Interviewer: What is the target?

Designer: A prophage damage-inducible protein, or possibly one domain of it. The binder is a nanobody.

Interviewer: Here is the target sequence: MKVELTIDRTKKLPDGAVPALEKELLKRLNNQYENCSLIIRRAGSDGLSVFGGDKDDKKQIEKDPSGNLGKR

And the starting nanobody: QVQLQESGGGLVQPGGSLRLSCAASGSTSGIVQDGWYRQAPGKQRELVAAIIGDDNTGYADSVKGRFTISRDNAKNTVYLQMNSLKPEDTAVYYCTAWDIFTLRDYWGQGTQVTVSS

This is the structural model for those sequences.
């Protein structure tokens, strides 16, 4: 399963934000799913996309994303 | 929906200290970054401090070494400890939370900090 997070280029982030988000989000994803990869990039808008995995995992993430990544 | 409530602002003399608190309620499980912004009259809001995950913190150069951001996950509360305050720190301080599931930044209503002799 592959997850892509895009972050608006205009969003101000502290130094080291992208690696820190990667670490935190992979931790949360790996608690719920096997063989997850994550790509974070700056783009023209914020976005969260899920690719691969089985249909049940993908539907659950898209249907209720707050329940799939766990708690902070 | 996430609700953020700041507290701890007020009037303080130069050199003094304040601790701001930001209590979060609602659906907080998607929040991945917490922060503090400030806005002085006639100026744009500026990022003061941010925290990602458990231990990634960042600060504006103007406050580095004087301000410390921290978070208590059990209380869903973010703090800004402000030491060695200067008149130029006078502003309305807003806490923020960025939710990855909704892709929204949530903001508190702001708390006034005034540093004056």
């Amino acid at each position: 399963m592959k997850v892509e997070l895009t972050i608006d280029r205009t969003k101000k982030l502290p130094d080291g934000a992208v690696p820190a988000l990667e670490k935190e989000l992979l931790k949360r994803l790996n608690n719920q799913y096997e063989n997850c990869s994550l790509i974070i990039r700056r783009a023209g808008s914020d976005g969260l996309s899920v690719f691969g995995g089985d249909k049940d995992d993908k539907k659950q993430i898209e249907k209720d994303p707050s329940g799939n990544l766990g708690k902070r | 929906q996430v609700q953020l409530q700041e507290s701890g602002g007020g009037l303080v003399q130069p050199g003094g200290s304040l601790r701001l608190s930001c209590a979060a309620s609602g659906s907080t499980s998607g929040i991945v970054q917490d922060g503090w912004y400030r806005q002085a009259p006639g100026k744009q809001r500026e990022l003061v401090a941010a925290i990602i995950g458990d231990d990634n913190t960042g600060y504006a150069d103007s406050v580095k070494g004087r301000f410390t951001i921290s978070r208590d996950n059990a209380k869903n509360t973010v703090y800004l400890q402000m030491n060695s305050l200067k008149p130029e720190d006078t502003a309305v301080y807003y806490c923020t939370a960025w939710d990855i599931f909704t892709l929204r930044d949530y903001w508190g209503q702001g708390t006034q900090v005034t540093v004056s002799s």

Where does it sit?

Designer: Against the target's helical face around L21, the neighbouring strands, and loops bearing K11, P14, D46, P65 and R72. Numbering is sequential along each chain, with no antibody scheme. All structures and effects here are computed predictions, unconfirmed by experiment. Each step mutates the nanobody and is compared with the best design so far, the reference.

Interviewer: Start with Q33I. In CDR1, Q33 only grazes the target's K12, L13 and P14. How does the bound state respond?

Designer: It is predicted to be greatly destabilised, with no reliable placement of the binder. Such faint original contacts don't explain why.

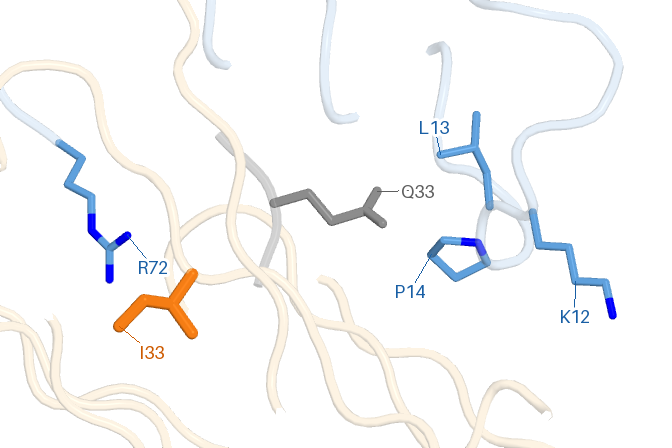
Q33I overlaid on the earlier pose near K12, L13 and P14, with the old side chain gray, the new one orange and target residues blue. These views use one predicted model apiece and draw its polar contacts as dashes; some don't hold up in repeat predictions, and the text doesn't count them.

Interviewer: I52 in CDR2 rests on the target's P14, A17, A20 and L21, while D105 in CDR3 forms a salt bridge with K11. Would I52M/D105S beat the reference?

Designer: Probably not; it is predicted to fall far short, and its position is uncertain. Losing either a branched hydrophobic anchor or a charge pair could be responsible.

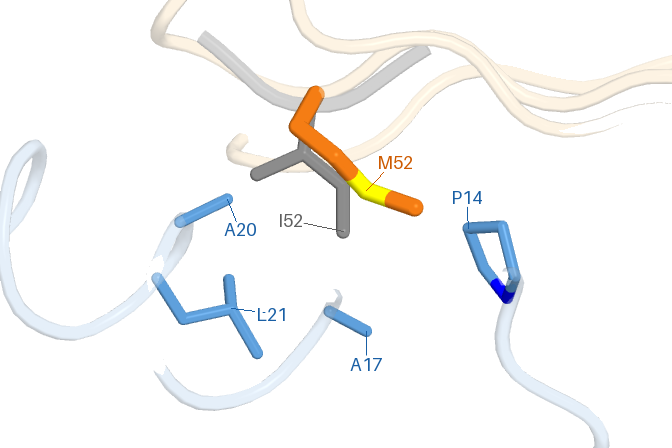
I52M overlaid on the earlier pose beside target P14, A17, A20 and L21.

Interviewer: L103 in CDR3 lies against the target's D46 and G47. My colleague thinks L103H/D105I, which also replaces K11's partner, binds more poorly. Is that so?

Designer: The prediction agrees, and offers no dependable structure. Both variants lacking D105 lose ground, which hints that its charge matters, but neither isolates it.

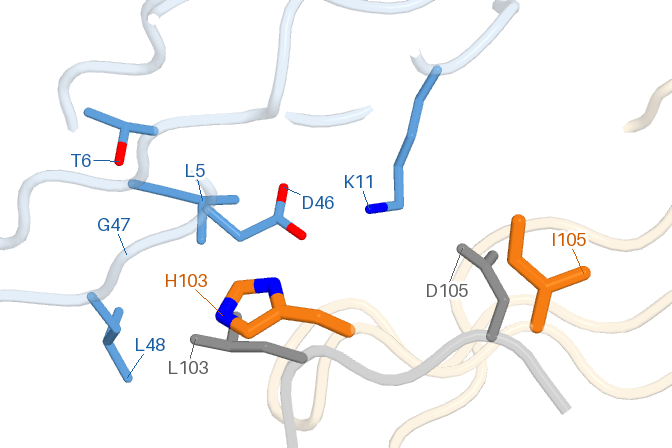
L103H/D105I with target K11, D46 and G47.

Interviewer: I52D/F101N changes I52 again, plus F101, the CDR3 ring touching the target's P65, S66 and L69. What happens to the complex?

Designer: It is strongly destabilised in the prediction, with no trustworthy arrangement. Two hydrophobic contacts turn polar at once, and burying polar groups probably costs too much.

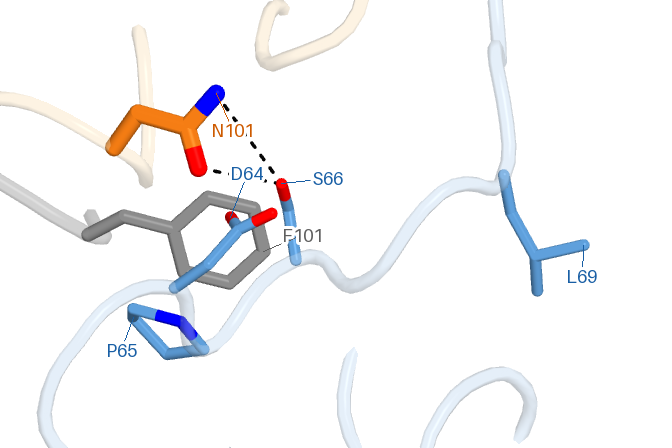
F101N near target P65, S66 and L69.

Interviewer: Suppose that same ring is replaced through F101L alone. Would it outdo the reference?

Designer: Most likely, yes; predicted binding improves, and this becomes the reference. L101 keeps the target's P65 and L69 but leaves S66. The binder's I100 now reaches L69, and its N73 hydrogen-bonds to the backbone of R72. A smaller hydrophobic side chain may let the loop settle better.

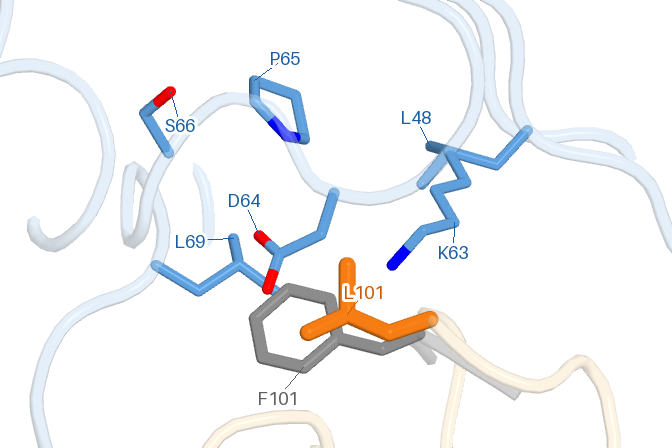
F101L beside target P65, S66 and L69.

Interviewer: W98 in CDR3 contacts the target's I7, K11, L21 and D46. My colleague expects W98F to weaken binding. Your opinion?

Designer: The prediction backs your colleague, by a wide margin, and the docking becomes uncertain. Phenylalanine is aromatic but smaller, and lacks the indole NH.

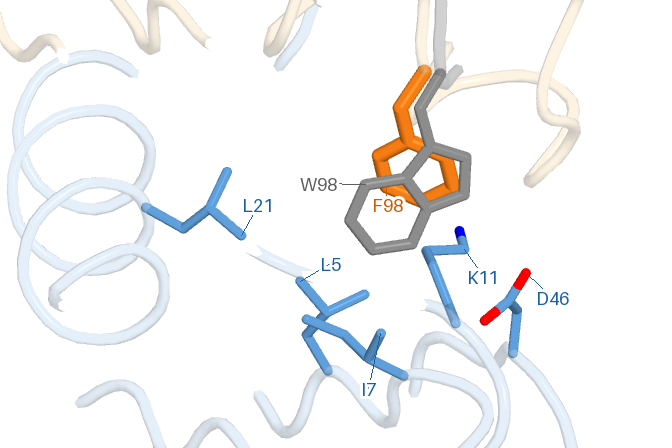
W98F among target I7, K11, L21 and D46.

Interviewer: And how does W98L, in that same pocket, affect the bound state?

Designer: It too is predicted to destabilise it severely, leaving no clear pose. Hydrophobicity alone seems insufficient; the pocket probably needs tryptophan's size and shape.

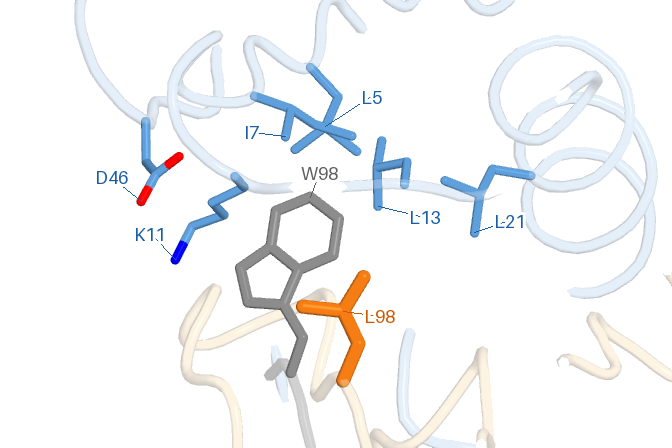
W98L among target I7, K11, L21 and D46.

Interviewer: Now D34E/G53L/D54G/W98L. Besides W98, it alters D34 in CDR1, paired with the target's R72, and two CDR2 residues: G53, which brushes E24, and D54, paired with K27. Would it win?

Designer: Probably not; expected binding is far weaker, with no credible placement. W98L suffices for such a loss, so we learn little about the others.

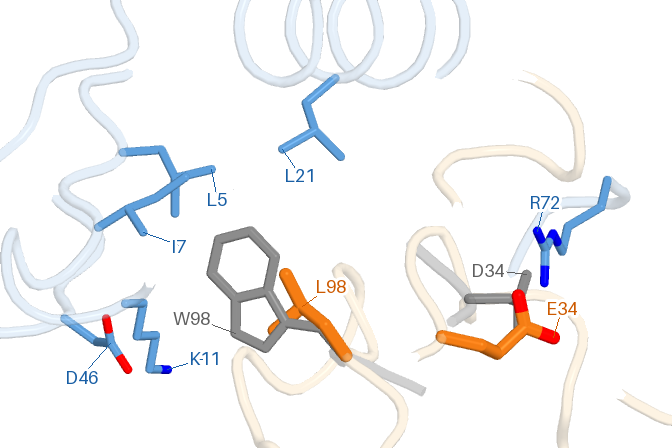
W98L and D34E with target I7, K11, L21, D46 and R72.

Interviewer: Next is Q33I/A50Q/G58F/I100W. Q33 skims the target's K12 to P14. In CDR2, A50 touches P14 and G58 hardly does. I100 meets L5, L25 and L69. Is my colleague right to expect poorer binding?

Designer: No, it is predicted to bind more strongly, and all four mutations enter the reference. W100 nestles among the target's L25, L29, L48 and L69, F58 covers P14, G16 and A17, Q50 hydrogen-bonds to K12's backbone, and I33 meets L21. The binder's V32 gains E24 and L25, though N73 loses its hydrogen bond. Burying more hydrophobic surface plausibly helps, but no single mutation can take the credit. Q33I, damaging alone, is accommodated in this company.

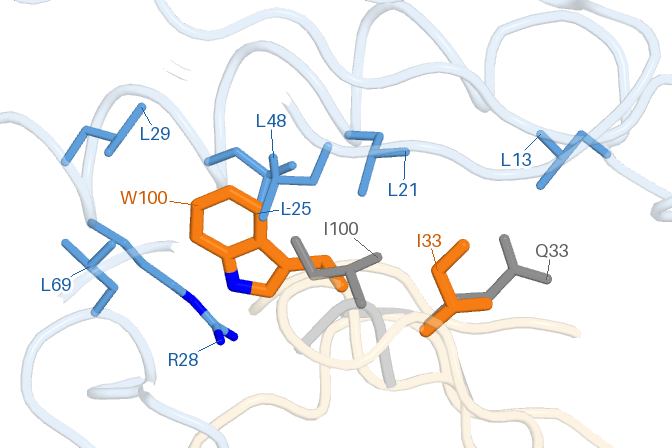
I100W and Q33I with target L21, L25, L29, L48 and L69.

Interviewer: In this reference D34 has no steady partner, and T102 in CDR3 touches the target's P65. What does D34E/T102I do to the bound state?

Designer: It is predicted to stabilise it, and both mutations are kept. E34 forms a salt bridge with the target's R72, perhaps through its longer reach, while I102 offers P65 a more hydrophobic surface. The binder's framework Y37 also gains K12, and W98 hydrogen-bonds to D46. Either mutation could be responsible.

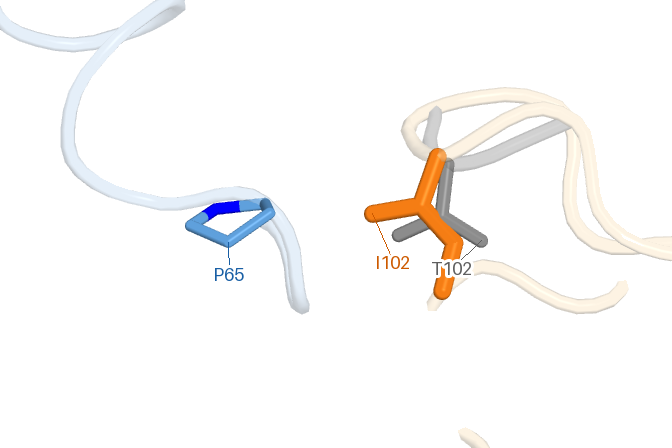
T102I beside target P65.

Interviewer: L103 now lies along the target's D46, G47 and L48. Would L103N surpass the reference?

Designer: Probably not; predicted binding falls short. N103 hydrogen-bonds to D46 but leaves G47 and L48, and the binder's Y37 and Q50 lose their contacts with K12. The new polar bond apparently doesn't repay the lost packing.

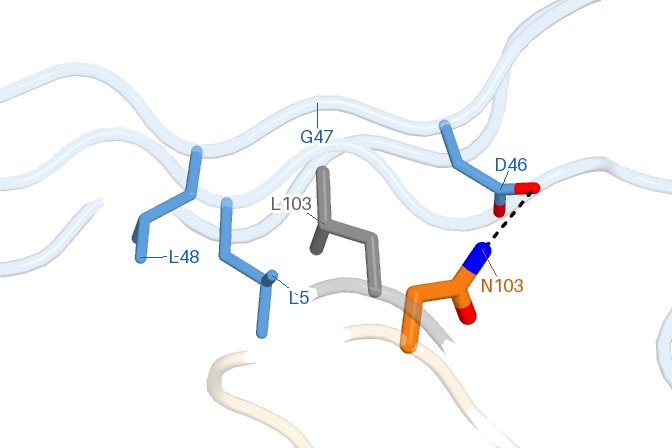
L103N beside target D46, G47 and L48.

Interviewer: S29A/L103K changes that leucine along with S29 in CDR1, which hydrogen-bonds to the target's R28 and the backbone of S66, and touches G70. My colleague suspects a loss. Do you?

Designer: Yes, weaker binding is predicted. A29 retains only G70. K103 touches D46 and G47 without forming a salt bridge and misses L48, while the binder's I102 leaves P65. Lost hydrogen bonds and lost packing may both contribute.

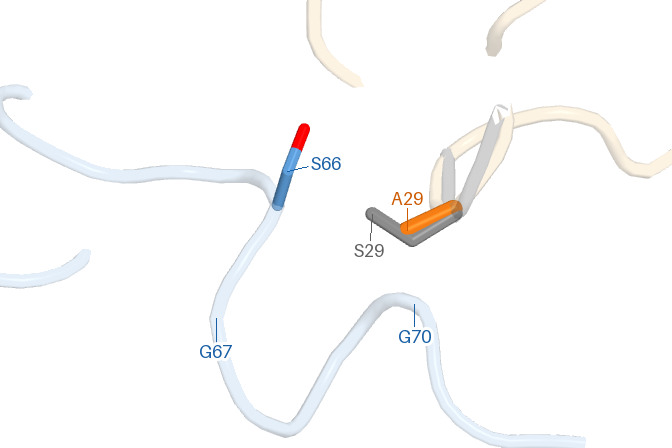
S29A near target S66, G67 and G70.

Interviewer: E34Y/W100V replaces the partner of the target's R72 and the ring in its leucine cluster. How is the complex affected?

Designer: It is heavily destabilised in the prediction. Y34 finds no lasting contact, V100 reaches only the target's L5, and the binder's S29 and I31 each lose a hydrogen bond. Valine probably underfills the cluster, though the missing salt bridge may matter too.

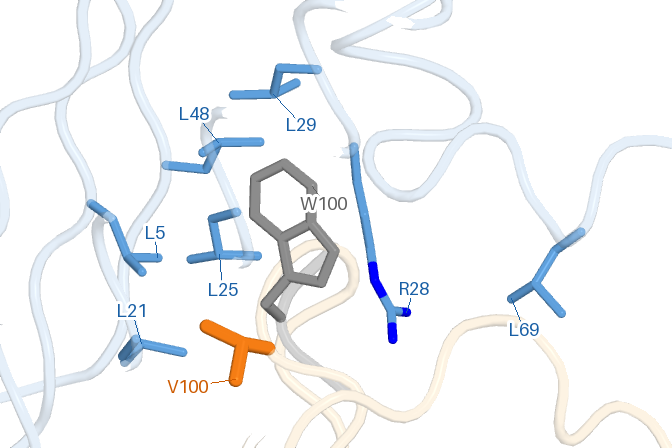
W100V with target L5, L25, L29, L48 and L69.

Interviewer: Consider I33F/F58G/W98L/I102T. I33 touches the target's L21, F58 spans P14 to A20, W98 meets L5, I7, K11 and D46, and I102 touches P65. Would this come out ahead?

Designer: Probably not; it is predicted to trail badly, with no settled pose. Two large rings disappear, and W98L's earlier cost makes it a suspect.

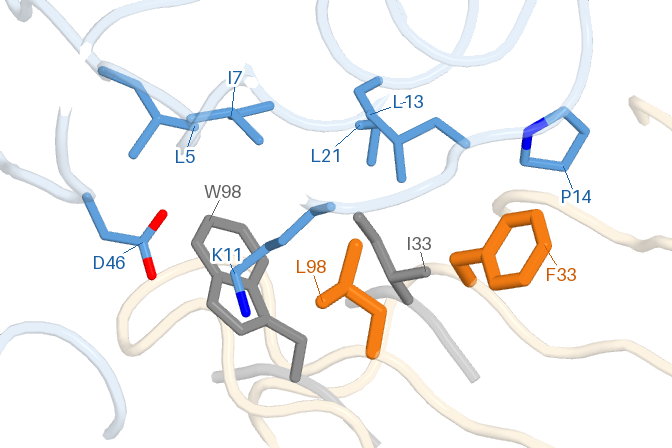
W98L and I33F with target L5, I7, K11, L21 and D46.

Interviewer: D54 now pairs with the target's R72. Does D54G bind more poorly, as my colleague thinks?

Designer: No, predicted binding is comparable, and the reference stays. G54 has no stable contact, and the binder's Y37 loses K12. This salt bridge seems dispensable, perhaps because E34 also serves R72.

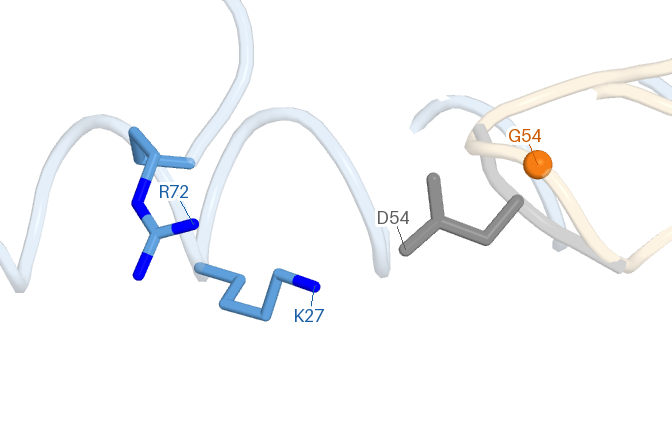
D54G near target K27 and R72.

Interviewer: Take G30Y/D54Y/D99I/W100Q. G30 brushes the target's R28, S66 and G70, D54 pairs with R72, D99 grazes P65, and W100 fills the leucine cluster. What becomes of the bound state?

Designer: It is predicted to be much less stable. Y30 touches the target's S66 and G67, Y54 touches R72, and I99 touches S66. Q100 hydrogen-bonds to R28 but abandons the leucines, and the binder's S29 and I31 lose hydrogen bonds. The new surface contacts probably cannot replace a buried ring, although four mutations blur the cause.

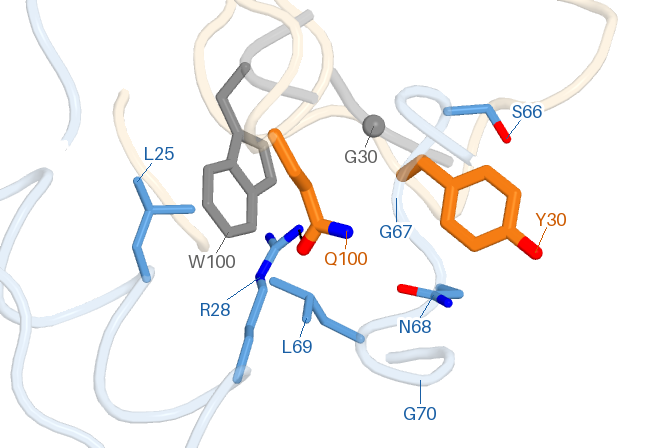
W100Q and G30Y with target L25, R28, S66, G67 and L69.

Interviewer: I33 sits against the target's L21. Would I33L beat the reference?

Designer: Probably not; they are predicted to be even, so I33 stays. L33 touches the target's L13 instead, apparently trading one hydrophobic contact for an equivalent one.

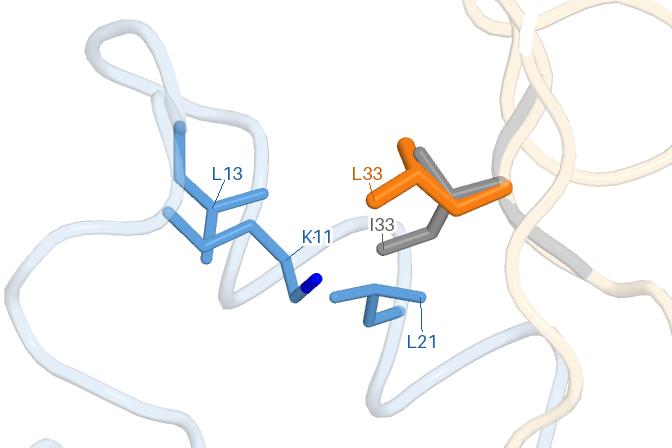
I33L near target L13 and L21.

Interviewer: I31 in CDR1 makes backbone hydrogen bonds with the target's R28 and R72, and L103 lies along D46 to L48. My colleague expects I31K/L103V to bind less well. True?

Designer: Yes, far less well, by prediction. K31 keeps only the R28 bond, V103 misses L48, and the binder's V32 and I102 lose E24 and P65 respectively. Lysine may be unwelcome near two arginines, and valine may be too short.

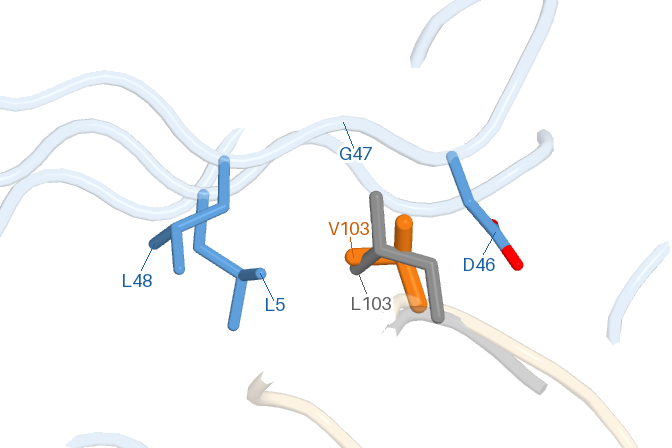
L103V beside target D46, G47 and L48.

Interviewer: V32 in CDR1 is surrounded by the target's L21, E24, L25 and R28. What is the impact of V32F?

Designer: The bound state is predicted to be sharply destabilised, and the binder cannot be placed reliably. A phenyl ring probably overfills this niche on the helix.

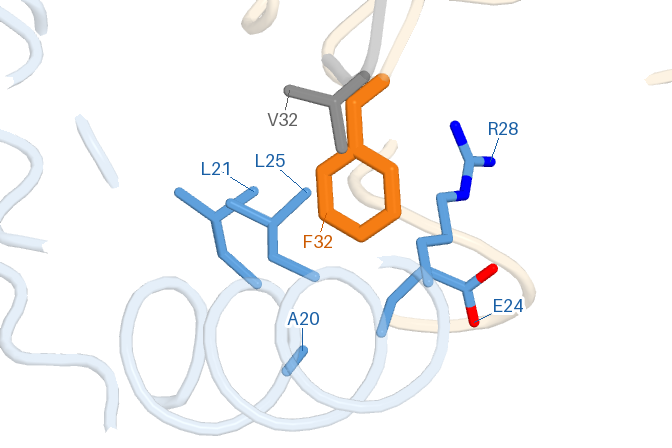
V32F among target L21, E24, L25 and R28.

Interviewer: Which design is best overall?

Designer: The one carrying Q33I/D34E/A50Q/G58F/I100W/F101L/T102I. Its interface is confidently modelled, and its predicted binding is far better than at the start.

Its sequence is: QVQLQESGGGLVQPGGSLRLSCAASGSTSGIVIEGWYRQAPGKQRELVAQIIGDDNTFYADSVKGRFTISRDNAKNTVYLQMNSLKPEDTAVYYCTAWDWLILRDYWGQGTQVTVSS

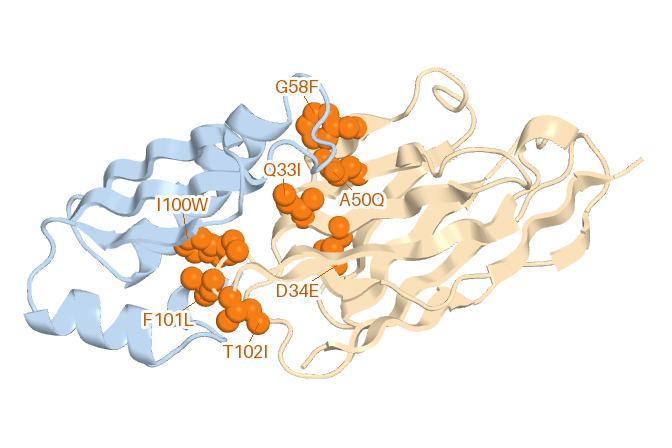
The final complex, with the target pale blue, the binder pale orange and side chains that differ from the start as orange spheres.

Interviewer: So what does this target want from a binder?

Designer: The predictions favor a hydrophobic core with closely matched sizes. On the binder, that means tryptophan at 98 against the target's I7, K11 and D46, valine at 32 against the helix, leucine rather than phenylalanine at 101, and leucine at 103 reaching L48. Isoleucine or leucine serves at 33 in the final setting. With less certainty, since they changed only in groups, the predictions favor W100 in the leucine cluster, I52 and F58 over P14 and A17, and I102 on P65.

Around that core, the favored design has E34 and D105 facing the target's R72 and K11, with hydrogen bonds from S29, I31 and Q50, while D54's charge looks optional. The predictions argue against shrinking the tryptophans, putting a ring at 32, or exchanging hydrophobic packing for polar contacts.